The target is an Imm-5-like domain-containing protein from the Terrabacteria group. Its site is mostly helical, with exposed aromatic and aliphatic side chains interspersed with charged ones.

Target sequence: MDLYFGELGAAFLETKKEDRTMDMNQFSLVKHDPEILKLLATTEHKAAAQWALDCLNRVLPVFEGKYPDEKIPMHAVQILKDWMNDKIPMWEARKYCWTVLKLARELEPQDKASCQIVRAASHCLATCHVPTHSEGTAMYAISAIQHLNREKSKADTIARMESERQWQMKRLLELREKSVSNAPVHP

The starting design is a 64-residue minibinder, two helices joined by a loop: QTREELLEKLEKELDKFFEMLEKKKKKGSSSHPNDGDPDNVKFSEKEWKRFNSLFDALDEYLFQ

All complexes here are modelled, so structures and binding outcomes alike are predictions, not measurements. Each variant is compared with the reference, the best design up to that point.

## Variant 1: Leu6Ile/Phe63Ser

Leu6Ile/Phe63Ser is predicted to impair binding. In the reference, binder Leu6 in helix 1 touches target Phe12, while Phe63, at the end of helix 2, lies against target Leu101, Ala104, Arg105, Glu108, Cys115 and Arg119. The variant has no reliable placement. A small, polar serine would leave that patch uncovered, though either substitution could be responsible.

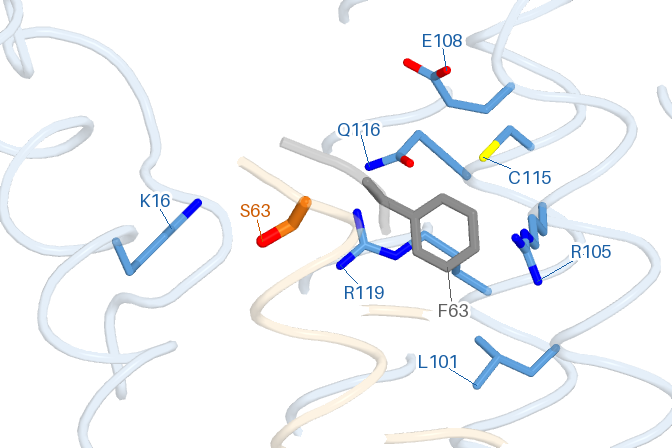
Phe63Ser near target Leu101, Arg105, Cys115 and Arg119, with the old side chain gray, the new one orange and target residues blue. Here and below, any dashes link polar atoms that lie close in one sampled model; the text follows the consensus of the predictions, so the two can differ.

## Variant 2: Glu13Pro/Phe63Tyr

Glu13Pro/Phe63Tyr is predicted to be neutral. The binder docks differently: Tyr63 meets target His32, His123 and Gly136 and hydrogen-bonds to Glu135 and, through backbone, Lys31. Proline, usually disruptive within a helix, loses Glu13's contact with target Phe5. The starting design remains the reference.

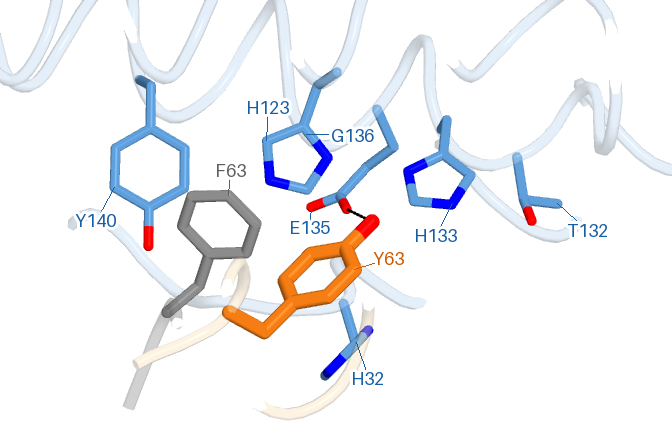
Phe63Tyr with target His32, His123, Glu135 and Gly136.

## Variant 3: Trp48Phe

With Trp48Phe, the modelled interaction gets weaker. Binder Trp48, in helix 2, rests against target Met90, Trp91 and His129, and with phenylalanine no dependable pose emerges. The smaller ring probably cannot span the surface that the indole covers.

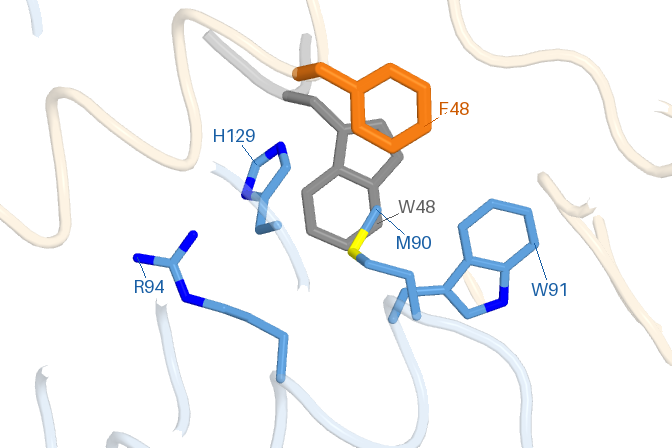
Trp48Phe with target Met90, Trp91, Arg94 and His129.

## Variant 4: Leu54Phe/Asp59Glu

Leu54Phe/Asp59Glu is computed to be unfavorable. In helix 2 of the reference, Leu54 contacts target Phe5, while Asp59 forms a salt bridge with target Arg119 and hydrogen bonds with His123 and Tyr140. Both replacements are larger, but the variant's placement is too uncertain to show which fits poorly.

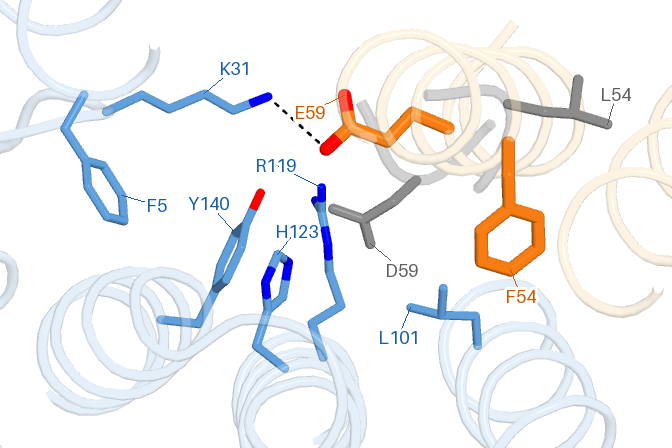
Leu54Phe/Asp59Glu with target Phe5, Arg119, His123 and Tyr140.

## Variant 5: Asp59Glu

Asp59Glu alone is predicted to strengthen binding greatly. Glutamate keeps the salt bridge to target Arg119, the hydrogen bond to His123 and the contact with Leu101. It gives up Tyr140 but now also lies along Arg119. The pose shifts, and binder Glu11 trades its salt bridge with target Arg105 for a hydrogen bond to Trp98.

The extra methylene plausibly lets the acid reach its partners while the helices settle more comfortably. This also makes Leu54Phe the likely liability in variant 4. The Glu59 design becomes the reference.

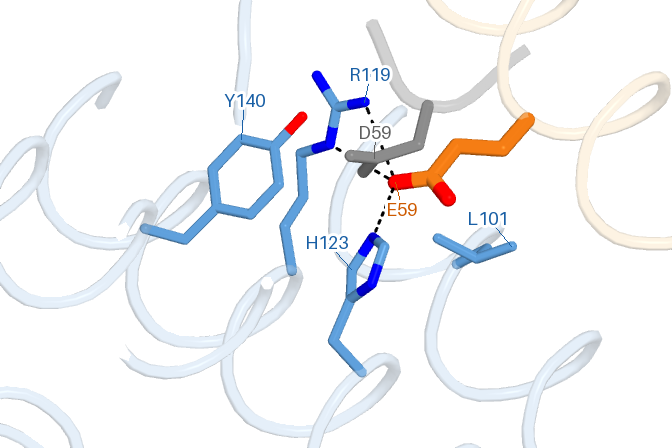
Asp59Glu with target Leu101, Arg119, His123 and Tyr140.

## Variant 6: Arg3Lys/Asp39His

Arg3Lys/Asp39His is predicted to be strongly deleterious. Binder Arg3, in helix 1, sits near the like-charged target Arg105, and Asp39, in the loop, has no persistent partner. The variant finds no convincing pose, which those sparse contacts do not explain.

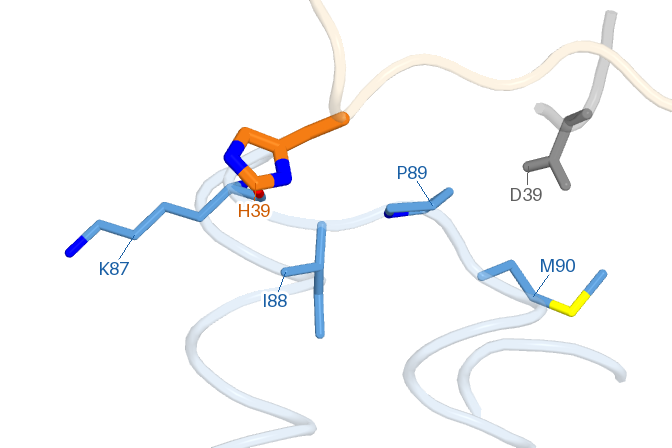
Asp39His near target Lys87, Ile88, Pro89 and Met90.

## Variant 7: Lys42Ile

Lys42Ile is predicted to impair binding severely. Neither side chain at this loop position consistently touches the target, yet the pose moves. Binder Lys25 loses its salt bridge to target Glu92, Trp48 its backbone hydrogen bond with target His129, and Glu59 its packing against target Arg119. A branched hydrophobic residue may reshape the loop and so displace the helices.

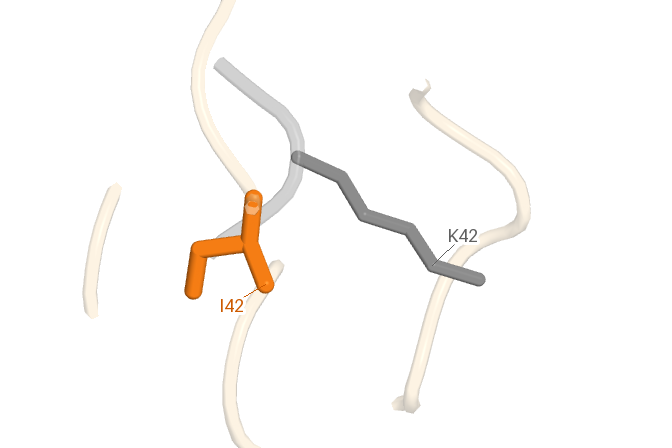
Lys42Ile, with no target residue close enough to be drawn.

## Variant 8: Lys49Arg/Asn52Phe

The modelled interaction gets much weaker with Lys49Arg/Asn52Phe. Binder Asn52, in helix 2, hydrogen-bonds to target Arg94 and His133, which phenylalanine's ring cannot do. In a different pose, Phe52 lies against target Met90, Trp91, Arg94 and Lys95, and the previously unengaged position 49 reaches Met90 and His129. Losing the polar anchor is a reasonable explanation, although it is not tested alone.

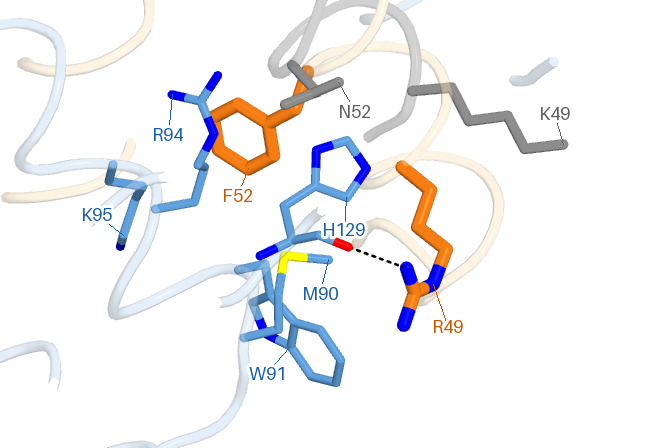
Lys49Arg/Asn52Phe with target Met90, Trp91, Arg94, Lys95 and His129.

## Variant 9: Lys46Gln/Glu59Asp

Lys46Gln/Glu59Asp is computed to be highly unfavorable. Binder position 46, early in helix 2, has no stable target contact before or after. Asp59 still pairs with target Arg119 and His123, but the pose shifts and binder Glu11 returns from target Trp98 to Arg105. This mirrors variant 5 and suggests that the acid's length matters, though Gln46 may contribute.

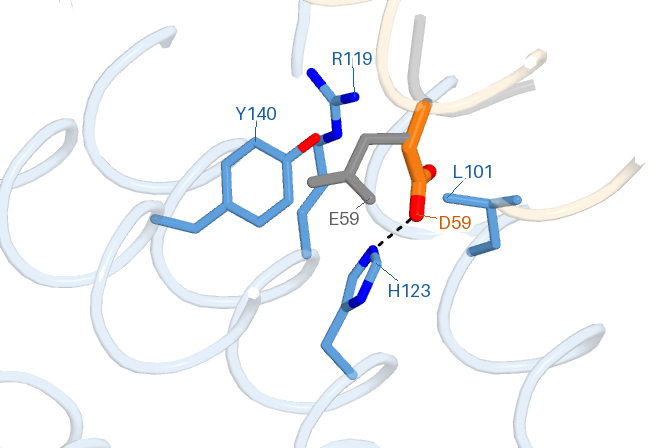
Glu59Asp with target Leu101, Arg119, His123 and Tyr140.

## Variant 10: Glu4Asp

Glu4Asp leaves predicted binding about the same. This position near the start of helix 1 stays off the target and keeps its charge. A shift in pose brings binder Glu60 against target Lys16, and the reference is unchanged.

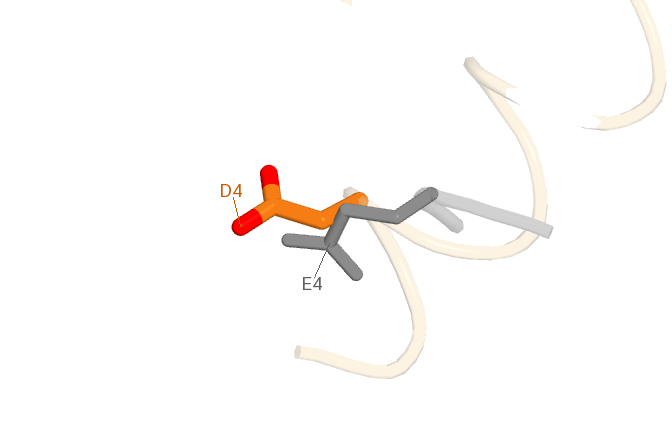
Glu4Asp, with no target residue near enough to be drawn.

## Variant 11: Phe51Leu/Glu60Phe

Phe51Leu/Glu60Phe is predicted to improve binding. In helix 2, Phe51 touches target Trp91, Arg94 and His129, whereas leucine keeps only His129. Position 60 moves from target Phe12 to Phe5, offering a ring in place of a charge. As the pose adjusts, binder Leu10 gains target Leu13 and Ser53 gains target Phe12, while Trp48 leaves target Trp91.

Aromatic packing and a less bulky position 51 could each help, and their effects cannot be separated. Both are carried into the new reference.

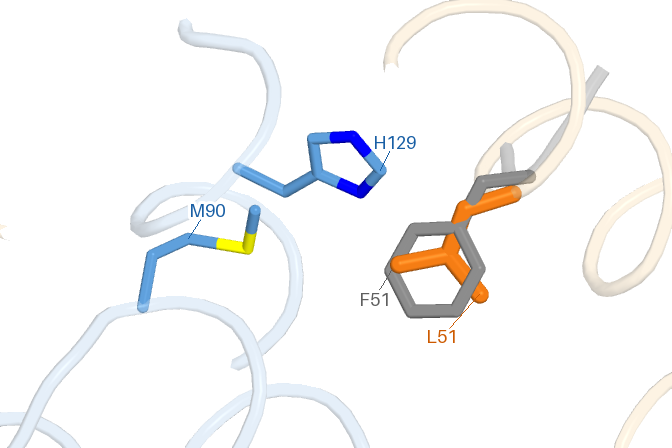
Phe51Leu with target Met90 and His129.

## Variant 12: Asp39His

Asp39His is computed to be neutral. In the current reference, binder Asp39 touches target Pro89 and hydrogen-bonds to the backbone of Met90. Histidine keeps only the Pro89 contact, so that bond seems dispensable. This casts suspicion on Arg3Lys in variant 6, although the background differs. Asp39 stays.

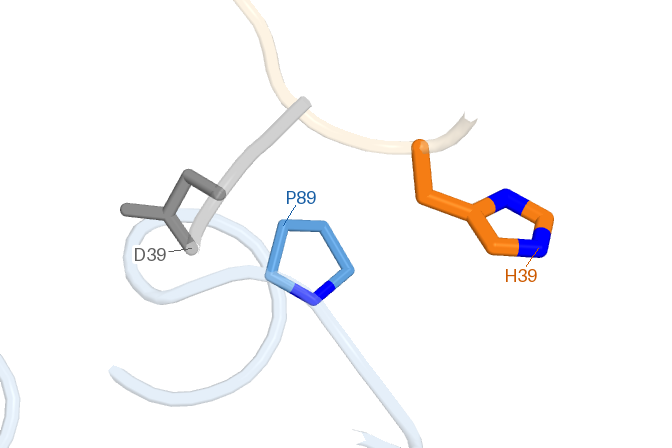
Asp39His beside target Pro89.

## Variant 13: Lys9Ile/Leu58Phe

Lys9Ile/Leu58Phe makes little difference to predicted binding. Binder Lys9, in helix 1, only grazes target Leu13, and isoleucine loses that contact. In helix 2, Phe58 extends leucine's contact with target Trp98 to Leu101 and Lys102. However, binder Leu62 leaves Trp98 and Leu10 leaves target Leu13, so gains and losses may cancel. Neither substitution is kept.

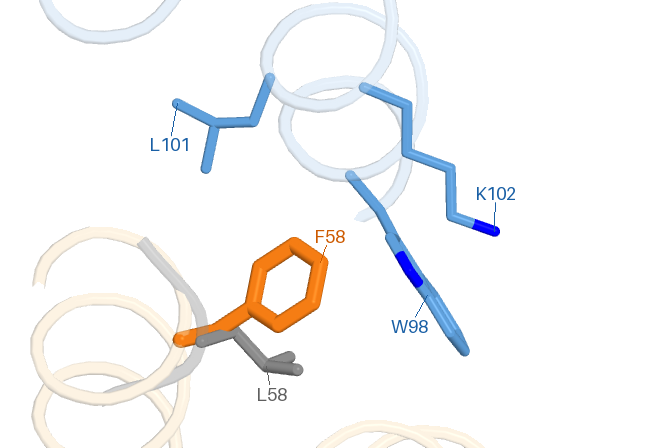
Leu58Phe with target Trp98, Leu101 and Lys102.

## Variant 14: Phe55Tyr/Phe63Ser

Phe55Tyr/Phe63Ser is predicted to weaken binding sharply. Binder Phe55, midway along helix 2, sits against target Arg94, Cys97 and Trp98, while Phe63 covers the patch around target Ala104 and Cys115. As in variant 1, which also carries Ser63, the model cannot place the binder reliably.

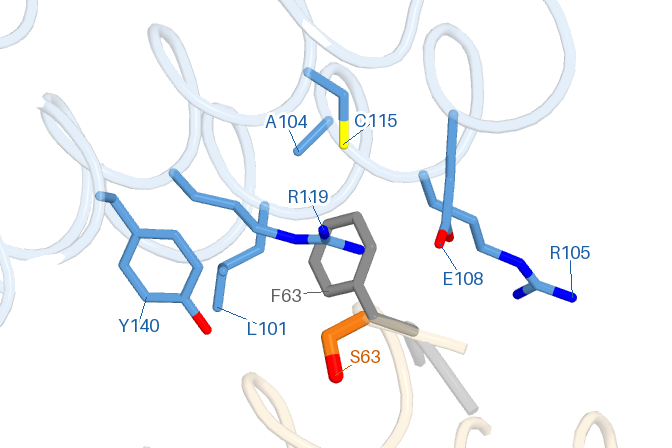
Phe63Ser with target Ala104, Arg105, Glu108, Cys115 and Arg119.

## Variant 15: Phe55Tyr

On its own, Phe55Tyr is predicted to be neutral. Tyrosine preserves the ring's contacts with target Arg94, Cys97 and Trp98 and adds a hydrogen bond to the Arg94 backbone, perhaps just repaying the cost of burying a hydroxyl. Phe63Ser is therefore the probable cause of the loss in variant 14. Phe55 is retained.

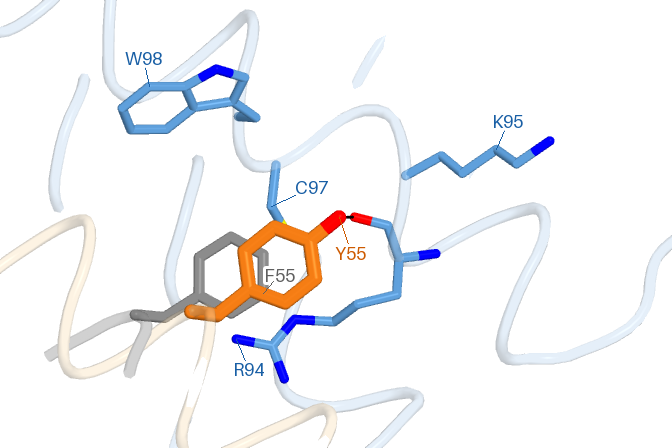
Phe55Tyr with target Arg94, Lys95, Cys97 and Trp98.

## Variant 16: Lys9Ile/Ala57Leu

With Lys9Ile/Ala57Leu, the modelled interaction is essentially unchanged. Binder Ala57, in helix 2, touches target Phe27, but the larger leucine finds no lasting partner. Ile9 again stays off the target, and binder Leu10 loses target Leu13. These contacts appear peripheral, and the reference stands.

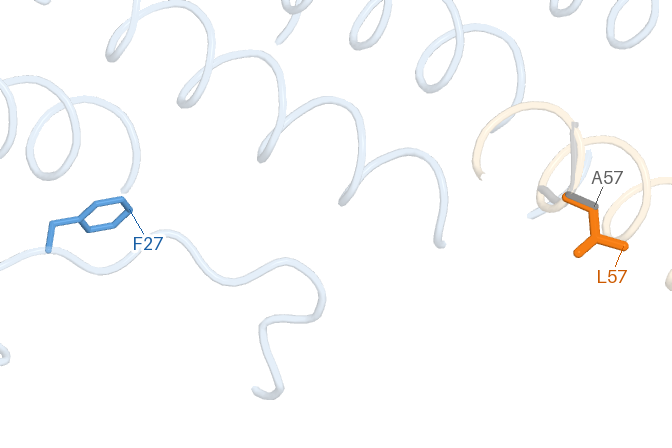
Ala57Leu near target Phe27.

## What the target wants

The best design is variant 11, carrying Phe51Leu/Asp59Glu/Glu60Phe. Its interface is confidently modelled, and it is predicted to bind far better than the start.

Final sequence: QTREELLEKLEKELDKFFEMLEKKKKKGSSSHPNDGDPDNVKFSEKEWKRLNSLFDALEFYLFQ

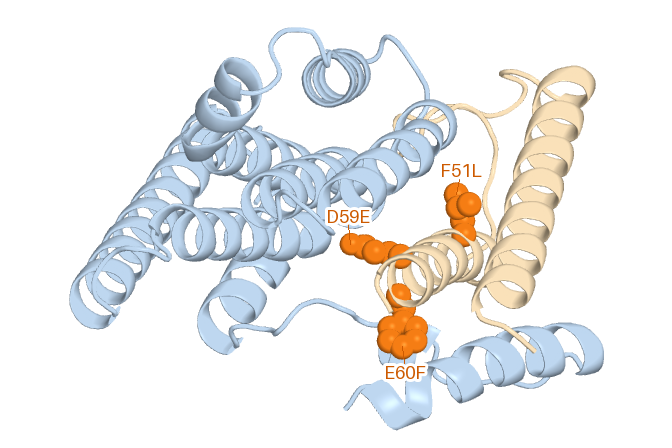
The final complex, with the target pale blue, the binder pale orange and side chains that differ from the start as orange spheres.

The predictions favor an interface carried mainly by binder helix 2. They prefer glutamate at 59, facing target Arg119 and His123; tryptophan at 48, against target Met90 and His129; and a large aromatic at 63, where phenylalanine covers the target's Ala104/Cys115 patch. Position 55 accepts phenylalanine or tyrosine beside target Trp98. Leu51 and Phe60 are favored as a pair, and Asn52 appears worth keeping for its hydrogen bonds to target Arg94 and His133. Helix 1 adds nonpolar contacts with target Trp91 and a salt bridge from Lys25 to target Glu92.

The predictions argue against smaller side chains at binder positions 48, 59 and 63, against isoleucine at loop position 42 and, less directly, against phenylalanine at 52 or 54 and lysine at 3. The changes tried at 4, 9, 57 and 58 are tolerated without predicted benefit, so added bulk or extra contacts alone give little reason to expect tighter binding.